A tryptophan on a β-strand is the most distinctive feature of this site on an endonuclease domain-containing protein from Dermabacter. An 86-residue minibinder meets it with its second helix and fourth strand. All structures and binding changes here are predictions, not measurements.

Target: MSKKKARIIGVPGSRSDSGSESALAFRLRKLKLEFAQQVWIRDVGRVDILVGQSLVIELDSWQHHQADRKAYHRDRERDAVLIARGYTVVRLAYAHVFFDWQKYEALLRGYIKRRLHKRPVRAW

Starting binder: SLLIKLIKEKLKELGKNGIELKEFEEKEDGSLIIILETEKSEDEVAEFILKEVKKAEKESGDPDVRIPIIAFIKKNGNKKKVYILN

Structure prediction before any mutation:
Amino acid sequence: MSKKKARIIGVPGSRSDSGSESALAFRLRKLKLEFAQQVWIRDVGRVDILVGQSLVIELDSWQHHQADRKAYHRDRERDAVLIARGYTVVRLAYAHVFFDWQKYEALLRGYIKRRLHKRPVRAW
Amino acid sequence: SLLIKLIKEKLKELGKNGIELKEFEEKEDGSLIIILETEKSEDEVAEFILKEVKKAEKESGDPDVRIPIIAFIKKNGNKKKVYILN
């Protein structure tokens, strides 16, 4: 393979949700994980990332996490539905993807080793 | 099957909502691949699809059968792939 682009441009201040999702997708591809984006699950709505058939990764906006109690409660209700159907749900913040990724990569590798992405669920 | 025929009929009716069904294919694994043309967002389209699939399930008499759908949404010459798991 030709030389990989080694130069990484610094990440300024806050990022939009679309930028964070793209960064996460890039990191998941480096792990050689099979995942889908643009996934709507019945009675749940859109989830950000589905790894395998049963591991959901949600990206929360850091800026809105503390200020939107209604969104917080909705997320917990959606999580409960997903968990009841057999999904494992991981919520990551912008900072986790951009600044603390090594730590969260290790956590995800642990989930993959335990096959949390390959559990049966009601929906395929 | 009856359910798949009902789903196709319901999806054709979405033309009234500005969502035109262009292609409909049943795969060997039982999933559906569909092509839709619309100006609506992916969120709106997914919600319409799931609503119509629920109706088809009730009319089929076997509401526990679930059929995964891969939808290609054409808008302004672009095509976006979405997954609908029900």

Each candidate makes substitutions in the parent sequence, the best binder so far.

## Candidate 1: K54G/R66A

The binder's helical Lys54 and loop residue Arg66 both rest against target Arg42, despite sharing its charge, and Lys54 forms a salt bridge with target Asp43. Predicted binding of the K54G/R66A mutant is greatly diminished, with no reliable pose. Lost packing and the missing bridge may outweigh any relief from repulsion.

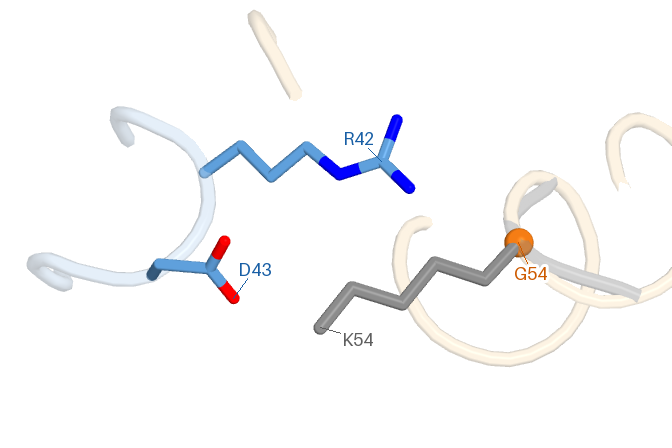
K54G overlaid on the parent's pose near target Arg42 and Asp43, with the old side chain gray, the new orange and target residues blue. Each close-up shows one of several predicted models, with close polar atoms joined by dashes; only those that persist from model to model count as bonds in the text.

## Candidate 2: V82K

Val82, on the binder's strand, contacts target Gln38 and that tryptophan, Trp40. Computed against the parent, V82K is strongly negative for binding. The complex becomes uncertain, perhaps because lysine replaces a compact, strand-favoring hydrophobe with a flexible charge.

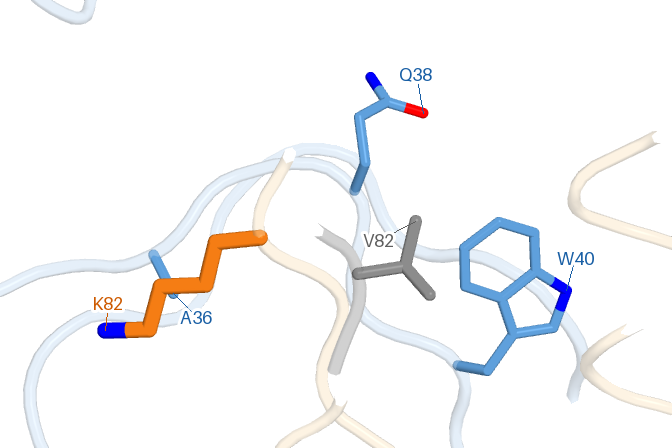
V82K beside target Ala36, Gln38 and Trp40.

## Candidate 3: A46D

The binder's helical Ala46 sits against target Trp40. Predicted affinity for A46D drops sharply, and no convincing pose emerges. A carboxylate pressed against the ring would probably shed water with little in return.

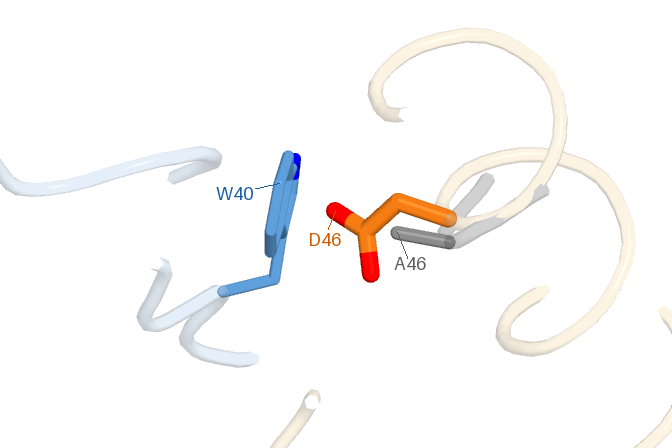
A46D overlaid on the parent's pose at target Trp40.

## Candidate 4: Y83W/N86D

Binder Tyr83 touches target Ala36 and Val39 and makes backbone hydrogen bonds with Gln38 and Trp40, while the binder's terminal Asn86 touches target Arg42. The computed call on Y83W/N86D is much worse. With no dependable pose, either the larger ring or the added charge could be responsible.

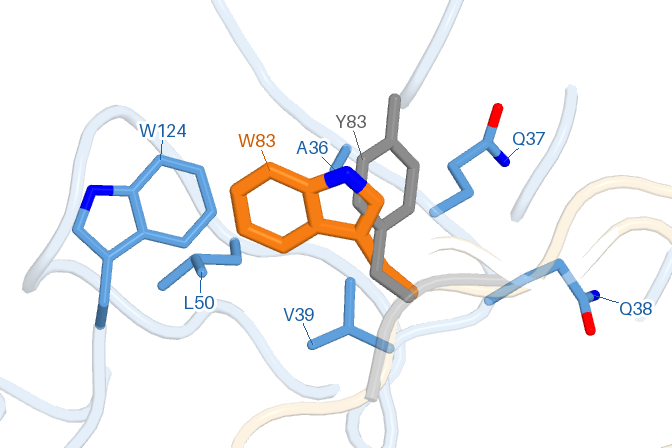
Y83W overlaid on the parent's pose near target Ala36, Gln38 and Val39.

## Candidate 5: A46T/V82S

Binder Ala46 and Val82 both contact target Trp40. The A46T/V82S mutant has greatly diminished modelled binding and no settled position. Both substitutions bring hydroxyls to a nonpolar contact, though this pair cannot separate their effects.

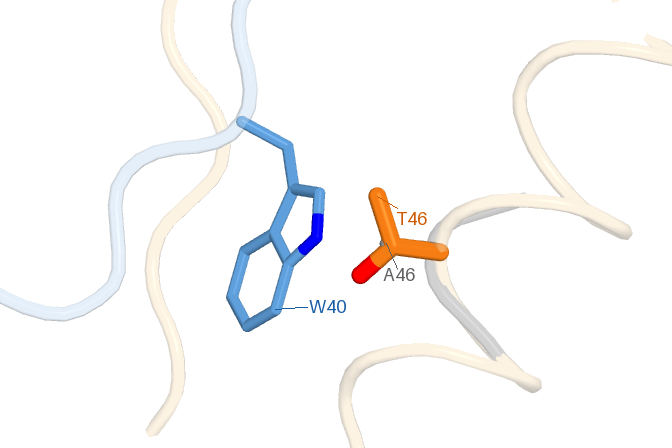
A46T overlaid on the parent's pose beside target Trp40.

## Candidate 6: L50K/R66N

The binder's helical Leu50 only grazes target Arg42, which binder Arg66 lies against. Relative to the parent, L50K/R66N computes as strongly negative for binding. The pose is unreliable; lysine may be repelled by Arg42, or asparagine may give up useful packing.

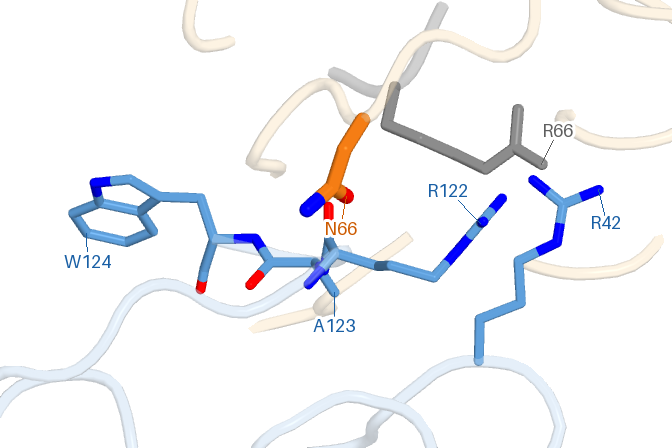
R66N overlaid on the parent's pose near target Arg42 and Arg122 to Trp124.

## Candidate 7: D64K

Asp64, in a binder loop, has no lasting target contact. Predicted affinity for D64K goes up, making it the new parent sequence.

Lys64 and binder Glu57 now both pack against Trp124, the target's last residue. Binder Arg66 leaves target Arg42, and Val82 loses target Gln38. Lysine's long chain probably suits the aromatic ring, and separating the arginines may help too.

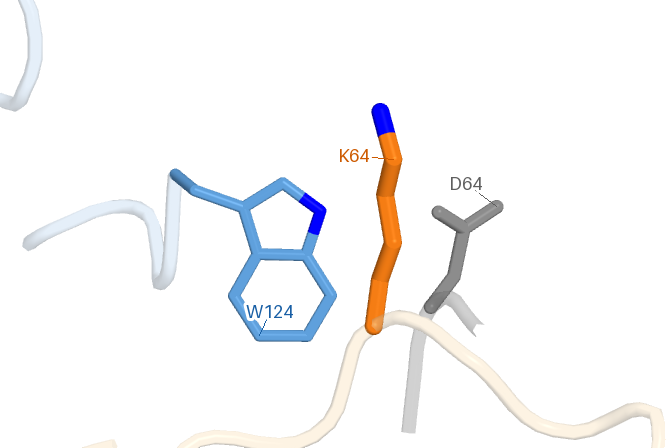
D64K beside target Trp124.

## Candidate 8: I84M

Ile84, on the binder's strand, just brushes target Trp40. The predicted call on I84M is no real difference, so isoleucine stays. Methionine is equally peripheral, and a new contact between binder Leu50 and Trp40 brings no evident benefit.

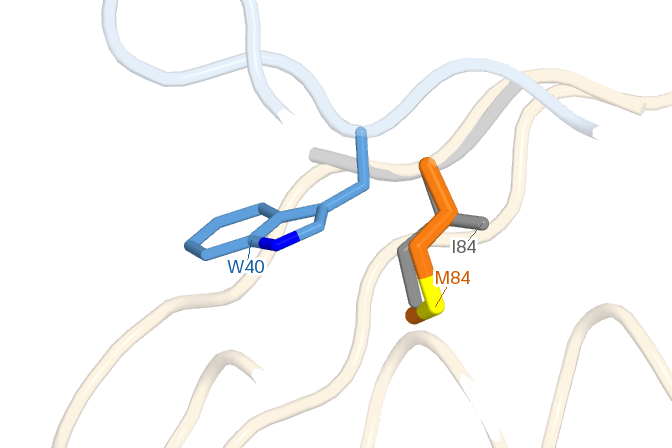
I84M near target Trp40.

## Candidate 9: Y83M

In this parent, binder Tyr83 contacts target Ala36 and Val39 and bonds to Trp40's backbone. Modelled binding is preserved in the Y83M mutant, which is not adopted. Methionine keeps these contacts and restores the backbone bond to target Gln38, suggesting that an aromatic ring is optional here.

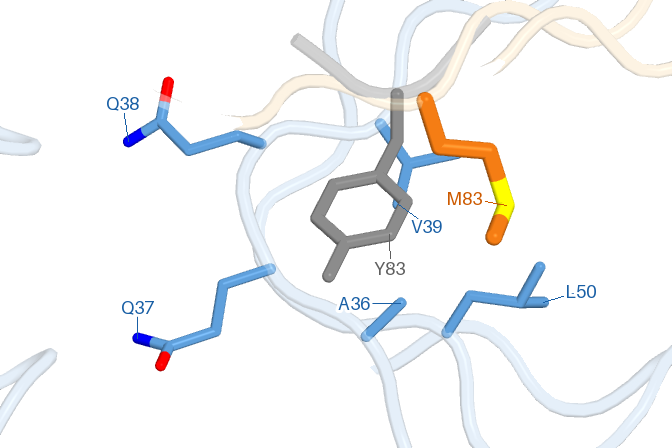
Y83M alongside target Ala36 to Val39.

## Candidate 10: D43Q/E57Q

On the binder's helix, Asp43 packs against and hydrogen bonds to target Trp40 and forms a salt bridge with target Arg46. Binder Glu57 bridges to target Arg42 and touches Trp124. Computed against the parent, D43Q/E57Q is heavily negative for binding.

Gln43 keeps only the packing, and Gln57 only a hydrogen bond to Arg42. Binder Glu42 takes over the bonds to Trp40 and Arg46, but binder Lys54 loses its bridge to target Asp43. Neutral amides seem poor stand-ins for acids facing arginines.

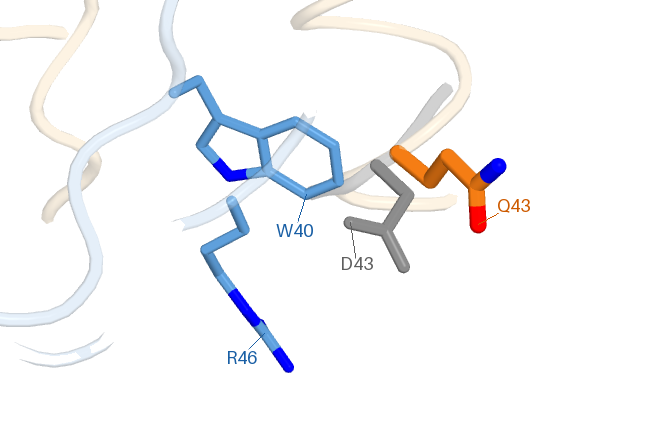
D43Q with target Trp40 and Arg46.

## Candidate 11: I84V/L85Y

Binder Ile84 skims target Trp40, while Leu85 contacts target Val39 and Ile41 and pairs with the backbone of Trp40 and Arg42. Predicted affinity for I84V/L85Y falls steeply, leaving no trustworthy pose. Since position 84 tolerates methionine, crowding by tyrosine is the likelier, though unproven, cause.

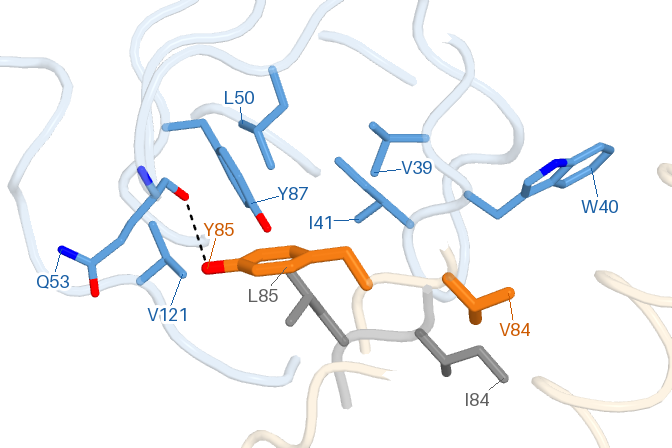
I84V/L85Y near target Val39, Trp40, Ile41 and Tyr87.

## Candidate 12: P63L

Pro63, in the binder's loop, makes no consistent target contact. For P63L, the computed call is about the same, and proline stays. Leucine finds no steady partner either, which likely explains the indifference.

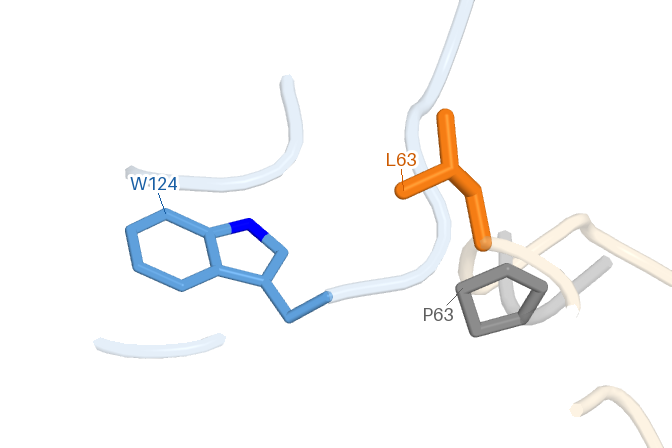
P63L in the vicinity of target Trp124.

## Candidate 13: L50R/P63G

Binder Leu50 now rests on target Arg42, while Pro63 remains uninvolved. Predicted binding of the L50R/P63G mutant is severely diminished, with the pose unresolved. Both candidates placing a positive charge at 50 fare badly, consistent with repulsion from Arg42, although glycine could also loosen the loop.

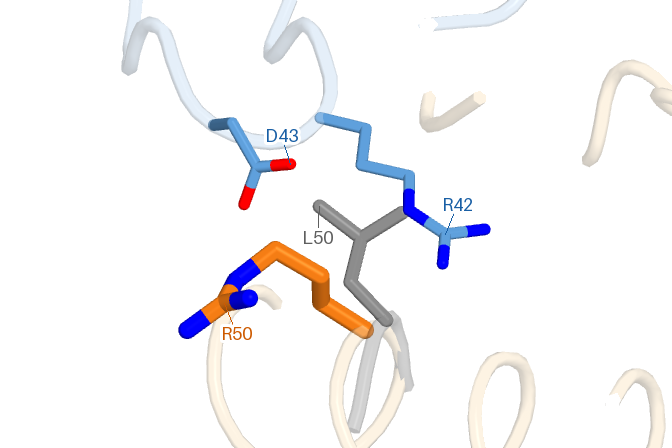
L50R overlaid on the parent's pose near target Arg42 and Asp43.

## Candidate 14: A46T

This time binder Ala46, against target Trp40, changes alone. Compared with the parent, A46T computes as strongly negative for binding and yields no credible pose. Together with A46D, this suggests little room for a larger or more polar side chain.

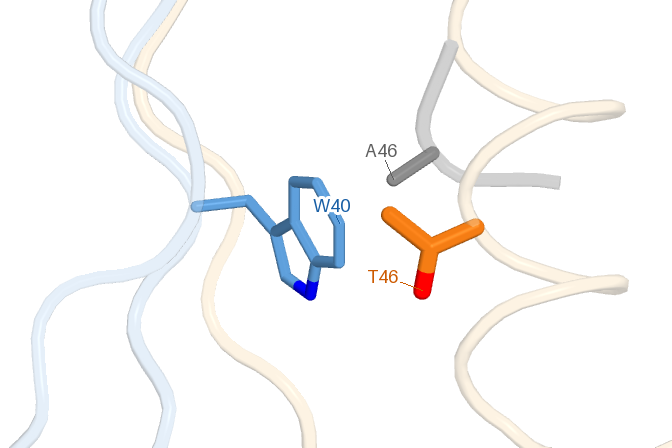
A46T next to target Trp40.

## Candidate 15: K64W

Binder Lys64 lies against target Trp124. Predicted affinity for K64W goes down. The new tryptophan makes no steady contact, and binder Glu57 also loses Trp124, although Tyr83 regains its backbone bond to target Gln38. Lysine's flexibility or charge apparently matters more than bulk.

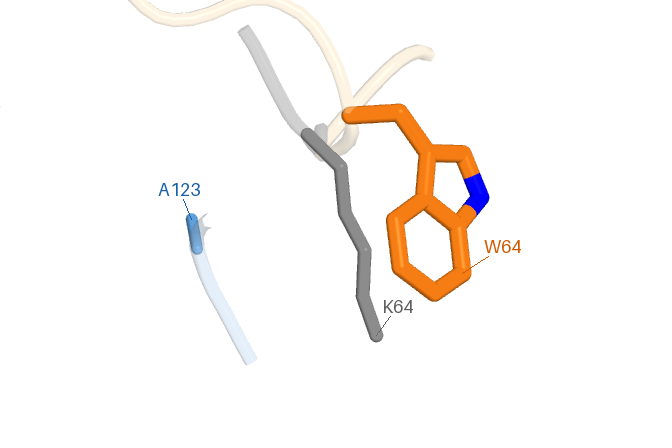
K64W near target Ala123, with the parent overlaid on the new pose.

## Candidate 16: E57P/Y83I

Binder Glu57 engages target Arg42 and Trp124, and Tyr83 lies along target Ala36, Val39 and Trp40. The modelled call on E57P/Y83I is far worse.

Pro57 loses both partners, and binder Asn86 loses a hydrogen bond to Arg42. Ile83 maintains the strand pairing but misses Ala36. Proline, which removes a salt bridge and tends to break helices, is the stronger suspect.

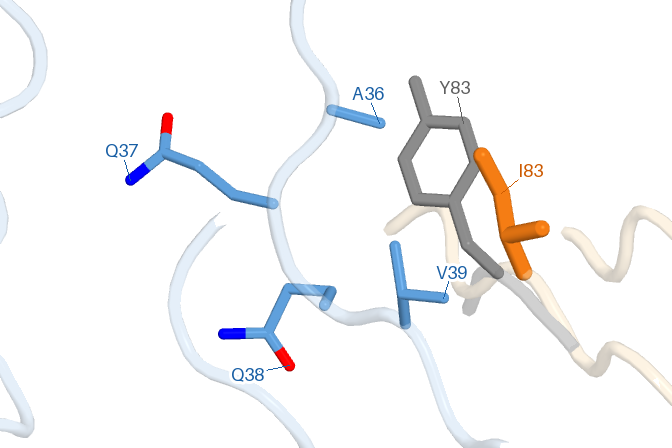
Y83I alongside target Ala36 to Val39.

## Candidate 17: V82I/Y83H

Binder Val82 now touches only target Trp40, beside Tyr83 on target Ala36 and Val39. Predicted binding is enhanced in the V82I/Y83H mutant, which becomes the parent.

Ile82 and binder Lys80 reach target Gln38, while His83 keeps tyrosine's contacts and adds a backbone bond to Gln38. The strands may fit more snugly, but neither substitution can take sole credit.

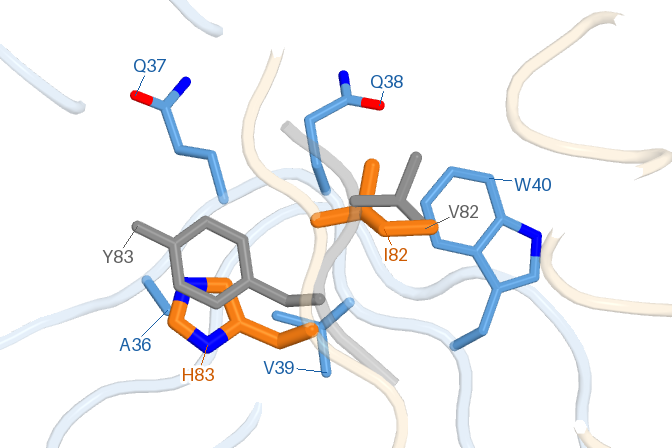
V82I/Y83H along target Ala36 to Trp40.

## Candidate 18: R66I

The binder's Arg66 now rests on target Val121. Computed against the parent, R66I is positive for binding and is kept.

Ile66 contacts both Val121 and Ala123, a nonpolar patch that plausibly suits it better than arginine. Binder Asp62 gains a hydrogen bond to target Trp124, and Asn86 a backbone hydrogen bond to target Arg85, while Lys80 lets go of Gln38.

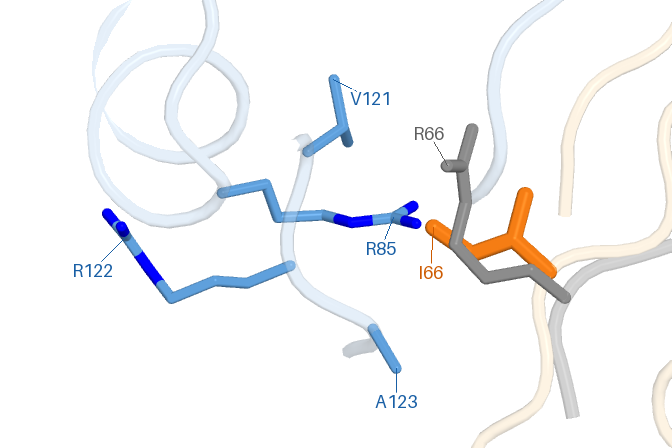
R66I with target Arg85, Val121, Arg122 and Ala123.

## What the target wants

The best design carries D64K/R66I/V82I/Y83H and is predicted to bind far better than the start, with a confidently modelled interface.

Final binder: SLLIKLIKEKLKELGKNGIELKEFEEKEDGSLIIILETEKSEDEVAEFILKEVKKAEKESGDPKVIIPIIAFIKKNGNKKKIHILN

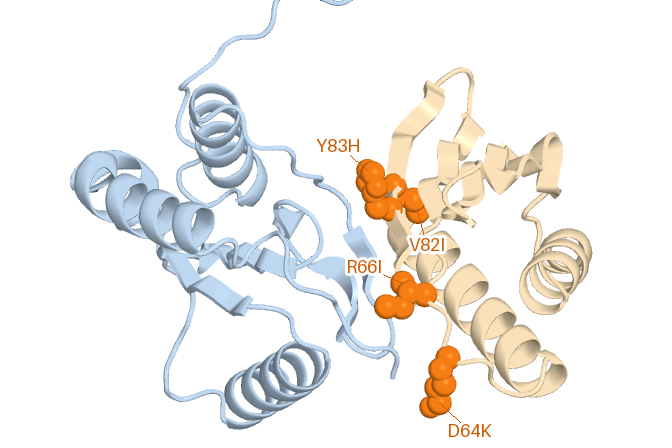
The final complex, with the target pale blue, the binder pale orange and substituted side chains as orange spheres.

The predictions favor a binder strand paired with target Gln38 to Arg42, carrying a branched hydrophobe at 82, histidine at 83 (alongside Ile82) and leucine at 85. On the binder's helix, they favor a small alanine at 46 against target Trp40, acids at 43 and 57 on the arginine-bearing face, leucine at 50, and Lys54 bridging to target Asp43. In the binder's loop, Lys64 and Ile66 suit the target's tail from Val121 to Trp124.

The models disfavor aspartate or threonine at binder position 46, lysine at 82 and tryptophan at 64. On the weaker evidence of paired substitutions, they also argue against positive charge at 50, proline at 57, tyrosine at 85 and neutralizing both acids.